The target is a DNA-directed DNA polymerase from Candidatus Thermokryptus mobilis, or possibly one domain of it. The site is mostly helical and mixes aliphatic, aromatic and polar side chains.

Target sequence: MILTMLTRYFTMLWKLYELKKVESDPKKLANSLQISQYHIKEYLYHLSKFKEAEIKNAFKYLIEADELIKTSPVDEKVVLSQMIYKIIAGGV

The binder is a nanobody, starting as: QVQLVESGGGSVQAGGSLRLSCAASGSTFIILGTGWYRQAPGKQRELVAAILGDGITHYADFVKGRFTISRDNAKNTVYLQMNSLKPEDTAVYYCKALFLIPGSPPSVPLYWGQGTQVTVSS

Computed backbone of the complex, before any changes:
């Protein structure tokens, strides 16, 4: 499920963003997030390309899409397409 | 692994044209959507254009018909054709793409390229 995988991805970025405020050691960050030493370097690189607001907005779009699909008689394909655009466009 | 590489940047005079490329490479993947951003020194990063997997395109208002986003699926490459360039278009241009990577389980990563510099002189 694209929604589930994107939610996992941005949840990881958000957790890393918060953890980086109090921990700078990539090994400890990787252990806290339960990911490999290879993946922590990739996530840190991705995080460096996002502003805080962009991460928060992506997560917001994912939550909004999930809520619409679960609570409304909407076309899931339309909701997901709009969500993908919003995520790619970023939260600027 | 999957990589995005931007190319086609450079220096041109005002009124000139450039075509940027965002090439995806690596093992098997599907691109769900690709966007171009730009960031000028001291400014916020801003969306320029996006093209979704279904072919739908989106443009920022400042583009005003000067740029065209397109896709070549055979090459896994998205292009940004930039015409009538202005000094205010000077920025580092980044591509960002959302991938679907098959597997057990499949993954849906979002990757940025490293960026390509565009400089427009008056």
């Amino acid at each position: 499920m694209i929604l589930t995988m994107l939610t996992r991805y941005f949840t990881m970025l958000w957790k890393l963003y918060e953890l980086k405020k109090v921990e700078s050691d990539p090994k400890k960050l990787a252990n806290s997030l339960q990911i490999s030493q290879y993946h922590i370097k990739e996530y840190l690189y991705h995080l460096s390309k996002f502003k805080e607001a962009e991460i928060k907005n992506a997560f917001k779009y994912l939550i909004e899409a999930d809520e619409l699909i679960k609570t409304s008689p909407v076309d899931e394909k339309v909701v997901l397409s709009q969500m993908i655009y919003k995520i790619i466009a970023g939260g600027v | 692994q999957v990589q995005l590489v931007e190319s086609g940047g450079g220096s041109v005079q005002a009124g000139g044209s450039l075509r940027l490329s965002c090439a995806a490479s690596g093992s098997t993947f599907i691109i769900l959507g690709t966007g171009w951003y730009r960031q000028a020194p001291g400014k916020q990063r801003e969306l320029v254009a996006a093209i979704l997997g279904d072919g739908i395109t989106h443009y920022a208002d400042f583009v005003k018909g000067r740029f065209t986003i397109s896709r070549d699926n055979a090459k896994n490459t998205v292009y940004l054709q930039m015409n009538s360039l202005k000094p205010e278009d000077t920025a580092v241009y980044y591509c960002k793409a959302l991938f679907l990577i098959p597997g057990s389980p499949p993954s849906v990563p979002l990757y940025w390229g490293q960026g390509t510099q565009v400089t427009v002189s008056s």

Structures and outcomes here are all computed, and nothing has been measured in a laboratory. Numbering runs sequentially along each chain, not by an antibody scheme. Each step makes substitutions in the nanobody and is compared with the parent sequence, the best design so far.

What happens with glycine in place of Leu32 and leucine in place of Gly33, in CDR1, plus phenylalanine in place of His58, in CDR2?

Prediction: The combination is damaging, and no reliable pose emerges. In the parent, Leu32 lies against target Ile2, Gly33 grazes target Ile88, and His58 rests on target Tyr85. Lost packing or new crowding could be responsible.

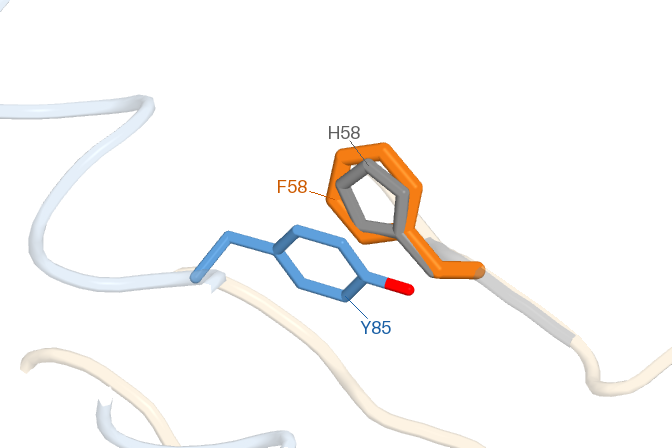
Phenylalanine in place of His58 on the parent's pose, by target Tyr85, with the old side chain gray, the new orange and target residues blue. Throughout, dashed lines are the polar contacts of just the one model drawn; the text follows the consensus of the predictions, so the two can differ.

What about lysine in place of Gly33?

Prediction: A weaker binder is expected, with no dependable pose. Glycine has no side chain, so the space beside target Ile88 may not admit a long, charged one.

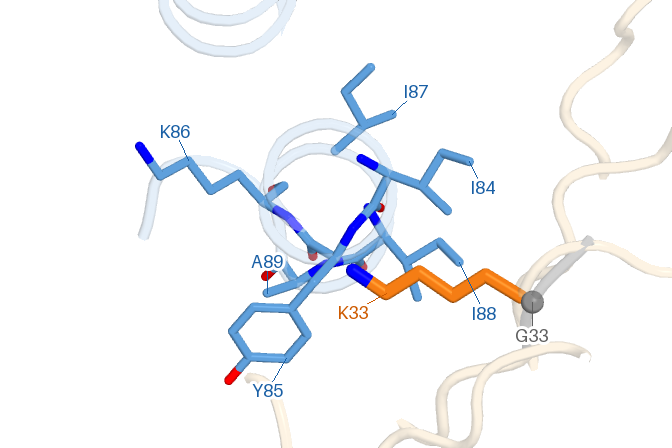
Lysine in place of Gly33 on the parent's pose, with target Ile84 to Ala89.

How does phenylalanine in place of His58 fare alone?

Prediction: It is tolerated. Either ring packs against target Tyr85, so histidine's polar atoms seem dispensable. This points to CDR1 as the likelier trouble in the first step.

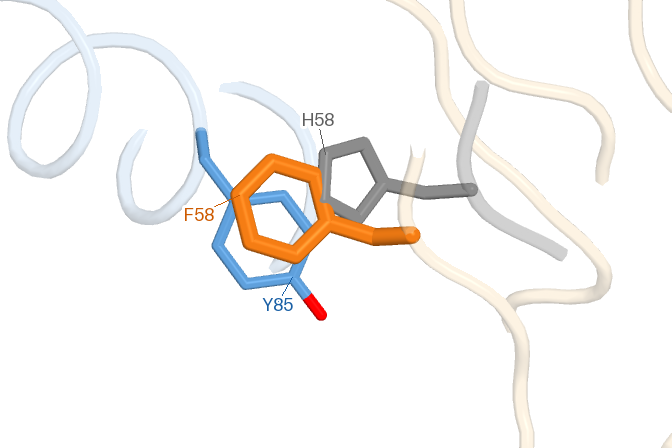
Phenylalanine in place of His58, with target Tyr85.

In CDR3, what does isoleucine in place of Tyr111 do?

Prediction: Little changes. Tyrosine hydrogen-bonds to target Glu42 and packs against it and His46, whereas isoleucine only brushes His46. The ring's contacts apparently add little, and the parent stays.

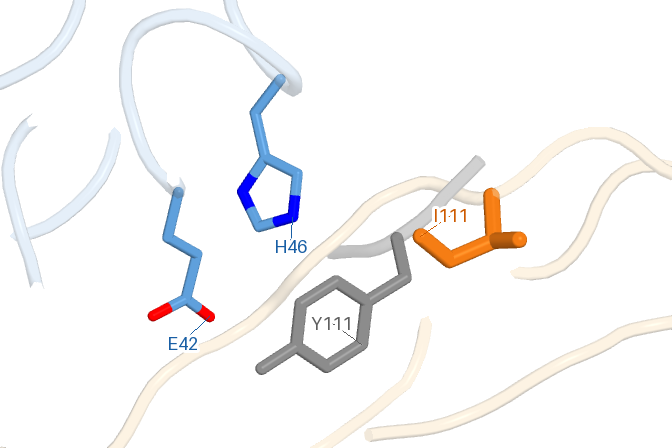
Isoleucine in place of Tyr111, with target Glu42 and His46.

What follows from glutamate in place of Lys96, at the base of CDR3?

Prediction: The charge reversal is damaging, leaving the pose uncertain. Lysine donates a hydrogen bond to the backbone of target Ile88, near a helix end. Exposed carbonyl oxygens there would suit a positive amine and probably repel a carboxylate.

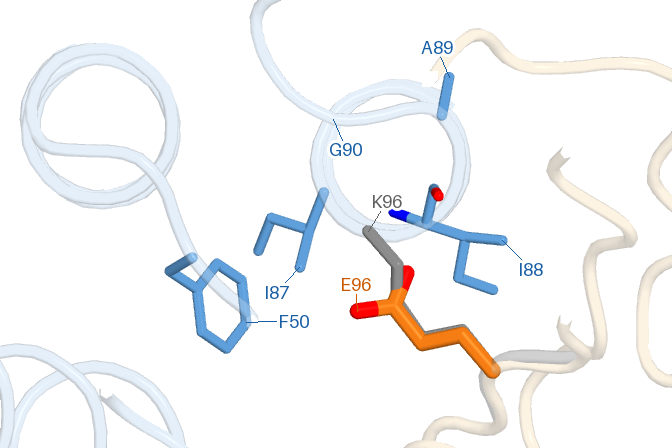
Glutamate in place of Lys96 on the parent's pose, with target Phe50 and Ile87 to Gly90.

How about tyrosine in place of Leu110, in CDR3?

Prediction: This one is tolerated. Leucine packs against target Tyr9 and Phe50; tyrosine keeps Phe50 and reaches Ile87 and Ile88, hydrogen-bonding to their backbone. However, binder Lys96 trades its bond with target Ile88 for one with Gly91, and binder Tyr37 loses its bond to target Ala89. Gains and losses seem to cancel, and the parent stays.

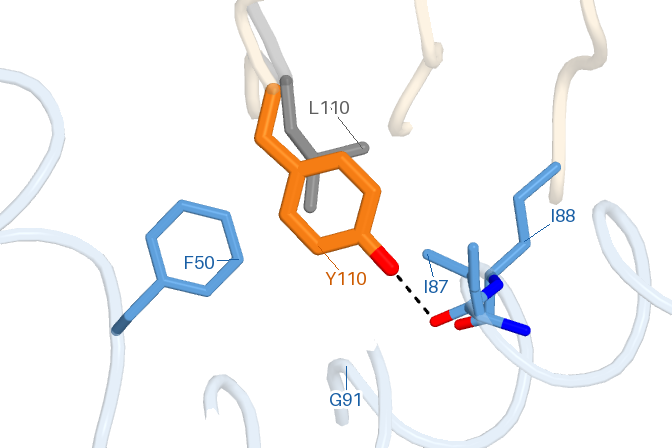
Tyrosine in place of Leu110, old binder overlaid on the new pose, with target Phe50, Ile87, Ile88 and Gly91.

What comes of valine in place of Leu32, leucine in place of Gly33 and, in CDR2, glutamine in place of Leu52?

Prediction: Weaker binding is expected, without a trustworthy pose. The substitutions shorten the side chain facing target Ile2, add bulk beside Ile88 and put a polar amide against Tyr85. Any could contribute.

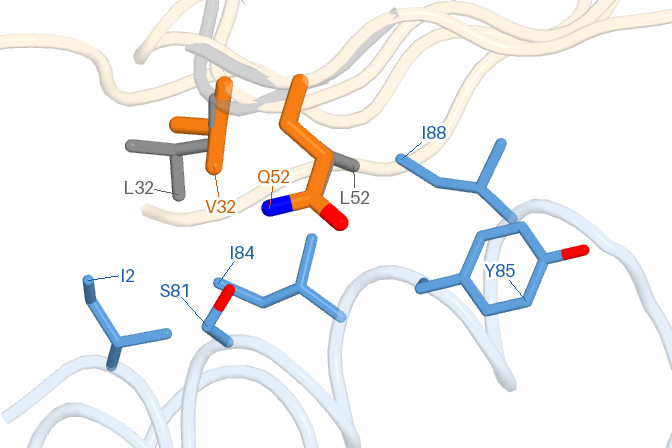
Glutamine in place of Leu52 and valine in place of Leu32 on the parent's pose, with target Ile2, Tyr85 and Ile88.

And histidine in place of Leu52?

Prediction: This too is damaging, and the pose is unresolved. Leucine's flexible hydrocarbon probably fits against target Tyr85 better than a flat, polar ring.

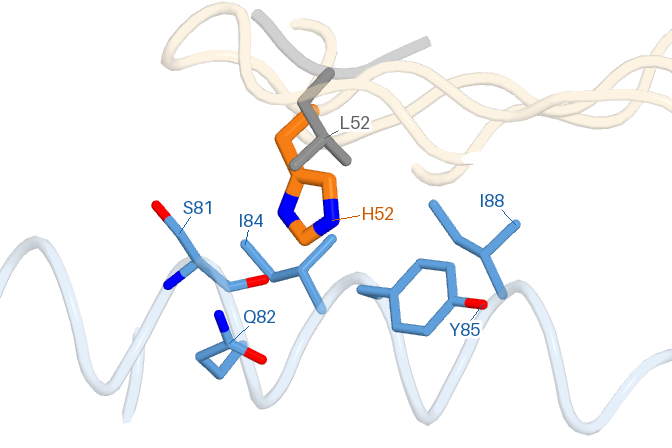
Histidine in place of Leu52, with target Ser81, Ile84 and Tyr85.

What of arginine in place of Ile56, in CDR2, with arginine in place of Pro105 and glutamine in place of Tyr111, in CDR3?

Prediction: A stronger binder is expected, and it becomes the parent. Neither Ile56 nor Pro105 touches the target steadily. Now Arg56 skims target Val78 and Ser81, while Arg105 packs against and hydrogen-bonds to target His39. Gln111 keeps target His46 but gives up Glu42. The pose also shifts, bringing binder Pro109 onto target Tyr9 and Phe10. Arginine's reach may help, but no substitution can be credited alone.

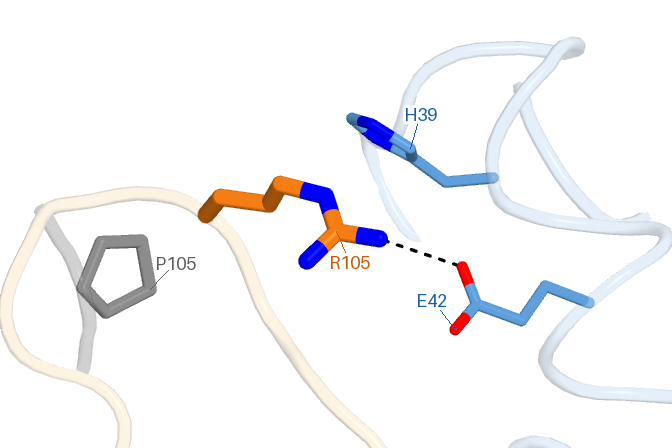
Arginine in place of Pro105, old binder overlaid on the new pose, with target His39 and Glu42.

What happens with proline in place of Ala50, in CDR2, plus glutamate in place of Leu98 and serine in place of Pro106, in CDR3?

Prediction: These are heavily damaging, and no credible pose remains. Ala50 contacts target Tyr85, Pro106 contacts target Ile35, and Leu98 nestles among target Leu6, Phe10, Ile84, Ile87 and Ile88. Burying a charge there is probably costly, though both other substitutions could disturb the backbone.

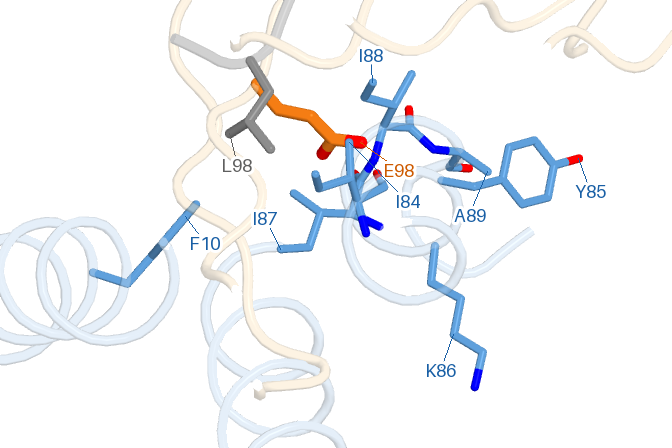
Glutamate in place of Leu98 on the parent's pose, with target Phe10, Ile84, Ile87 and Ile88.

Within CDR3, how about histidine in place of Lys96, leucine in place of Ser107 and glycine in place of Pro109?

Prediction: Expect a much weaker binder, with no settled pose. Histidine may not reach target Ile88 as lysine does, and glycine cannot reproduce proline's packing on target Tyr9, Phe10 and Leu13. Ser107 bonds to target Tyr43 through its backbone, so leucine's effect is unclear.

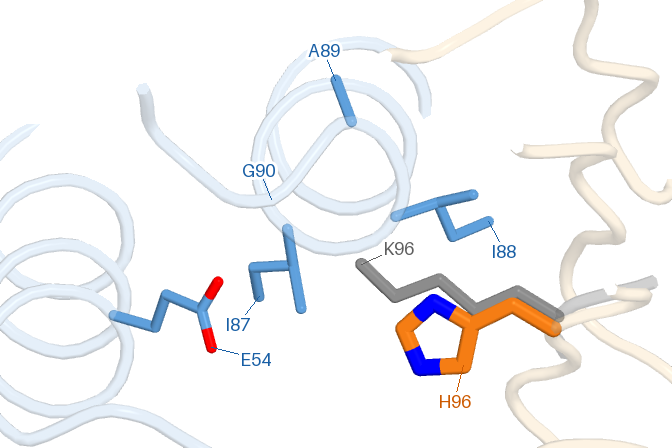
Histidine in place of Lys96, with target Glu54 and Ile87 to Gly90.

What does isoleucine in place of Leu32 do?

Prediction: It is damaging. In this parent, leucine touches target Ile2, Leu6 and Ile84; isoleucine misses Leu6. Binder Leu98 also loses target Ile84, and binder Val108 and Gln111 lose target His46. The two side chains are isomers, so shape probably matters here.

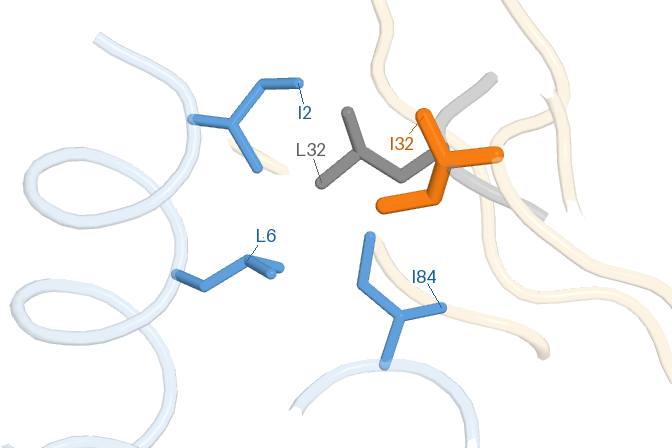
Isoleucine in place of Leu32, with target Ile2, Leu6 and Ile84.

What about phenylalanine in place of Leu98?

Prediction: Far weaker binding is expected, and the pose cannot be trusted. The ring is hydrophobic but may be too large or rigid for leucine's slot between target Leu6 and Ile88.

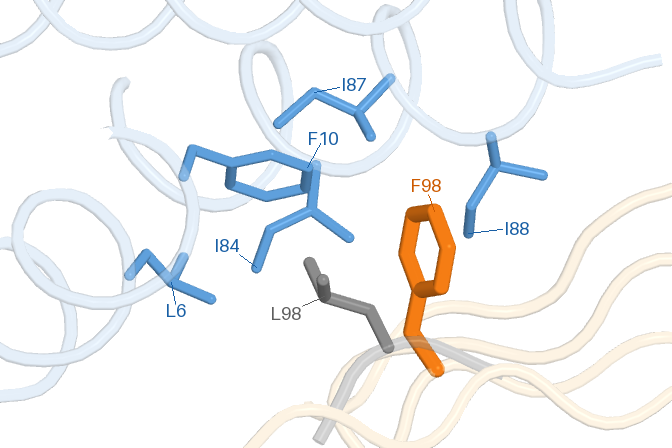
Phenylalanine in place of Leu98, with target Leu6, Phe10, Ile84, Ile87 and Ile88.

And isoleucine in place of Leu98?

Prediction: It is damaging, though less severely. Isoleucine retains target Leu6 and Ile88 but loses Phe10, Ile84 and Ile87. Branching nearer the backbone seems to fill this pocket less well.

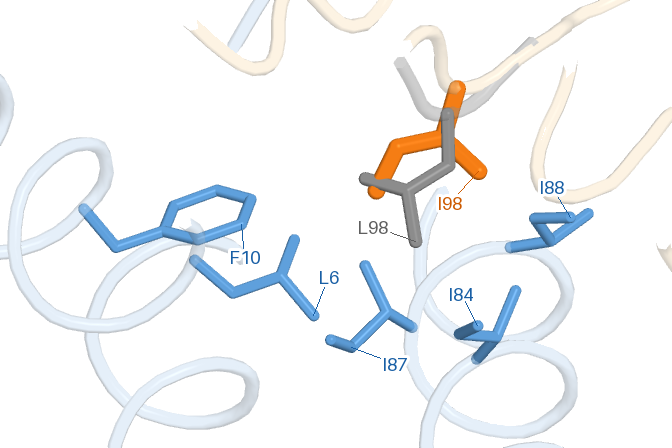
Isoleucine in place of Leu98, with target Leu6, Phe10, Ile84, Ile87 and Ile88.

What results from isoleucine in place of Leu32, phenylalanine in place of Leu52 and arginine in place of Ser107?

Prediction: Together they are severely damaging, yielding no firm pose. Ile32 is already unfavorable alone. A ring may add crowding where Leu52 meets target Ser81 and Tyr85, as may arginine near target Tyr43.

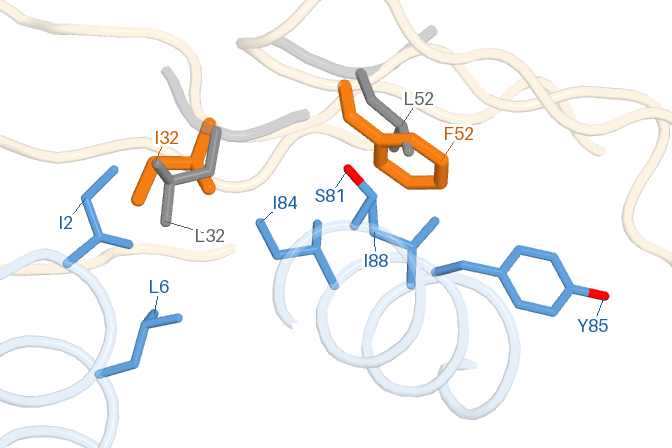
Phenylalanine in place of Leu52 and isoleucine in place of Leu32, with target Ile2, Leu6, Ser81 and Tyr85.

How does phenylalanine in place of Pro109 fare?

Prediction: It is advantageous and is carried forward. Proline packs against target Tyr9, Phe10 and Leu13; phenylalanine meets Tyr9 and His46 in a shifted pose. Binder Val108 gains target Met5 and Leu6, and the backbone of binder Leu110 bonds to target Tyr9, although binder Leu32 and Leu98 lose some packing. Aromatic contact and a freer backbone may both help.

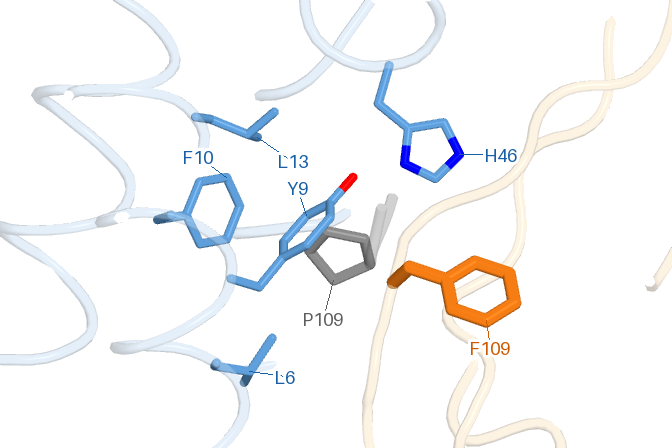
Phenylalanine in place of Pro109, with target Tyr9, Phe10, Leu13 and His46.

Next door, what about isoleucine in place of Val108?

Prediction: The variant is expected to be a stronger binder and becomes the parent. Both side chains pack against target Met5 and Leu6, so the contacts do not explain the gain. The extra carbon may fill the space more snugly.

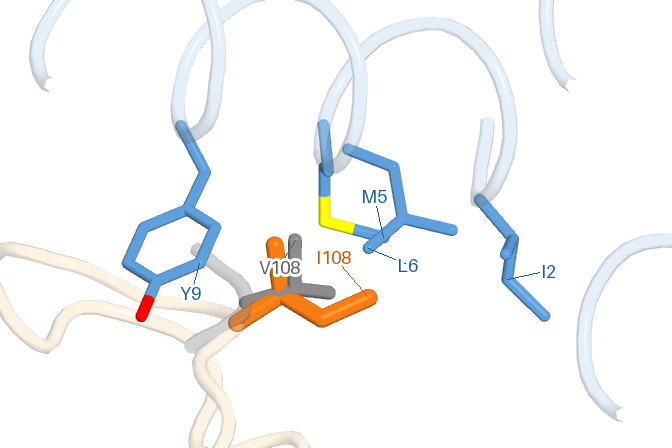
Isoleucine in place of Val108, with target Ile2, Met5, Leu6 and Tyr9.

What happens with valine in place of Thr34, in CDR1, isoleucine in place of His58 and isoleucine in place of Leu98?

Prediction: This set is strongly damaging. Position 34 still grazes target Ile88 and position 58 still meets target Tyr85, but Ile98 loses target Leu6. Binder Leu32 also leaves target Ile2, and binder Leu110 loses its bond to target Tyr9. Ile98, unfavorable alone earlier, probably contributes.

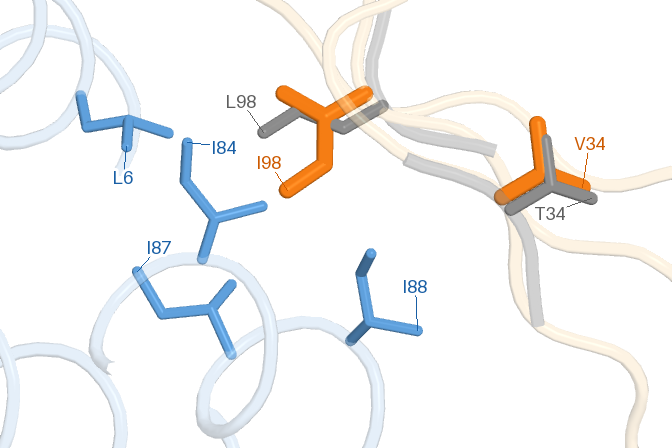
Isoleucine in place of Leu98 and valine in place of Thr34, with target Leu6, Ile84, Ile87 and Ile88.

The best design carries Arg56, Arg105, Ile108, Phe109 and Gln111. It is expected to be a much stronger binder than the start, and its interface is modelled with confidence.

Final sequence: QVQLVESGGGSVQAGGSLRLSCAASGSTFIILGTGWYRQAPGKQRELVAAILGDGRTHYADFVKGRFTISRDNAKNTVYLQMNSLKPEDTAVYYCKALFLIPGSRPSIFLQWGQGTQVTVSS

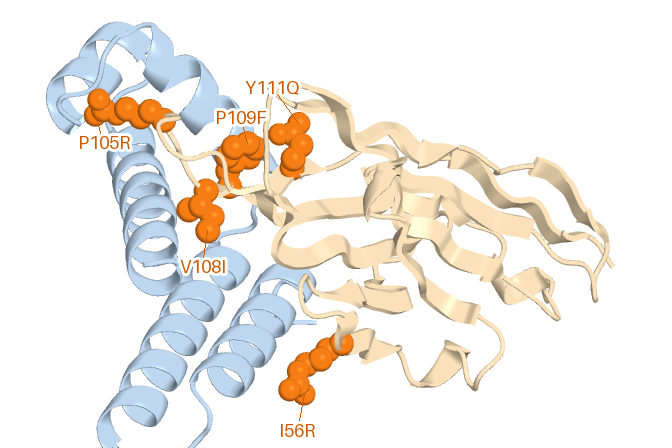
The final complex, target pale blue and binder pale orange, with side chains that differ from the start as orange spheres.

What, then, does this target want? The predictions favor closely fitted hydrophobic side chains: binder Leu98 against target Leu6, Ile84 and Ile88, binder Leu32 against target Ile2, and binder Leu52 against target Tyr85, which either histidine or phenylalanine at position 58 also covers. They favor a hydrogen-bond donor at the target's helix end, where binder Lys96 and Tyr37 meet the backbone of Ile88.

The predicted gains come from binder Ile108 on target Met5 and Leu6, binder Phe109 on target Tyr9 and His46, and the combination that brings binder Arg105 to target His39. Positions 110 and 111 appear more forgiving. The predictions argue against bulk at binder position 33, negative charge at 96, histidine at 52, isoleucine at 32, and even similar hydrophobic replacements for Leu98.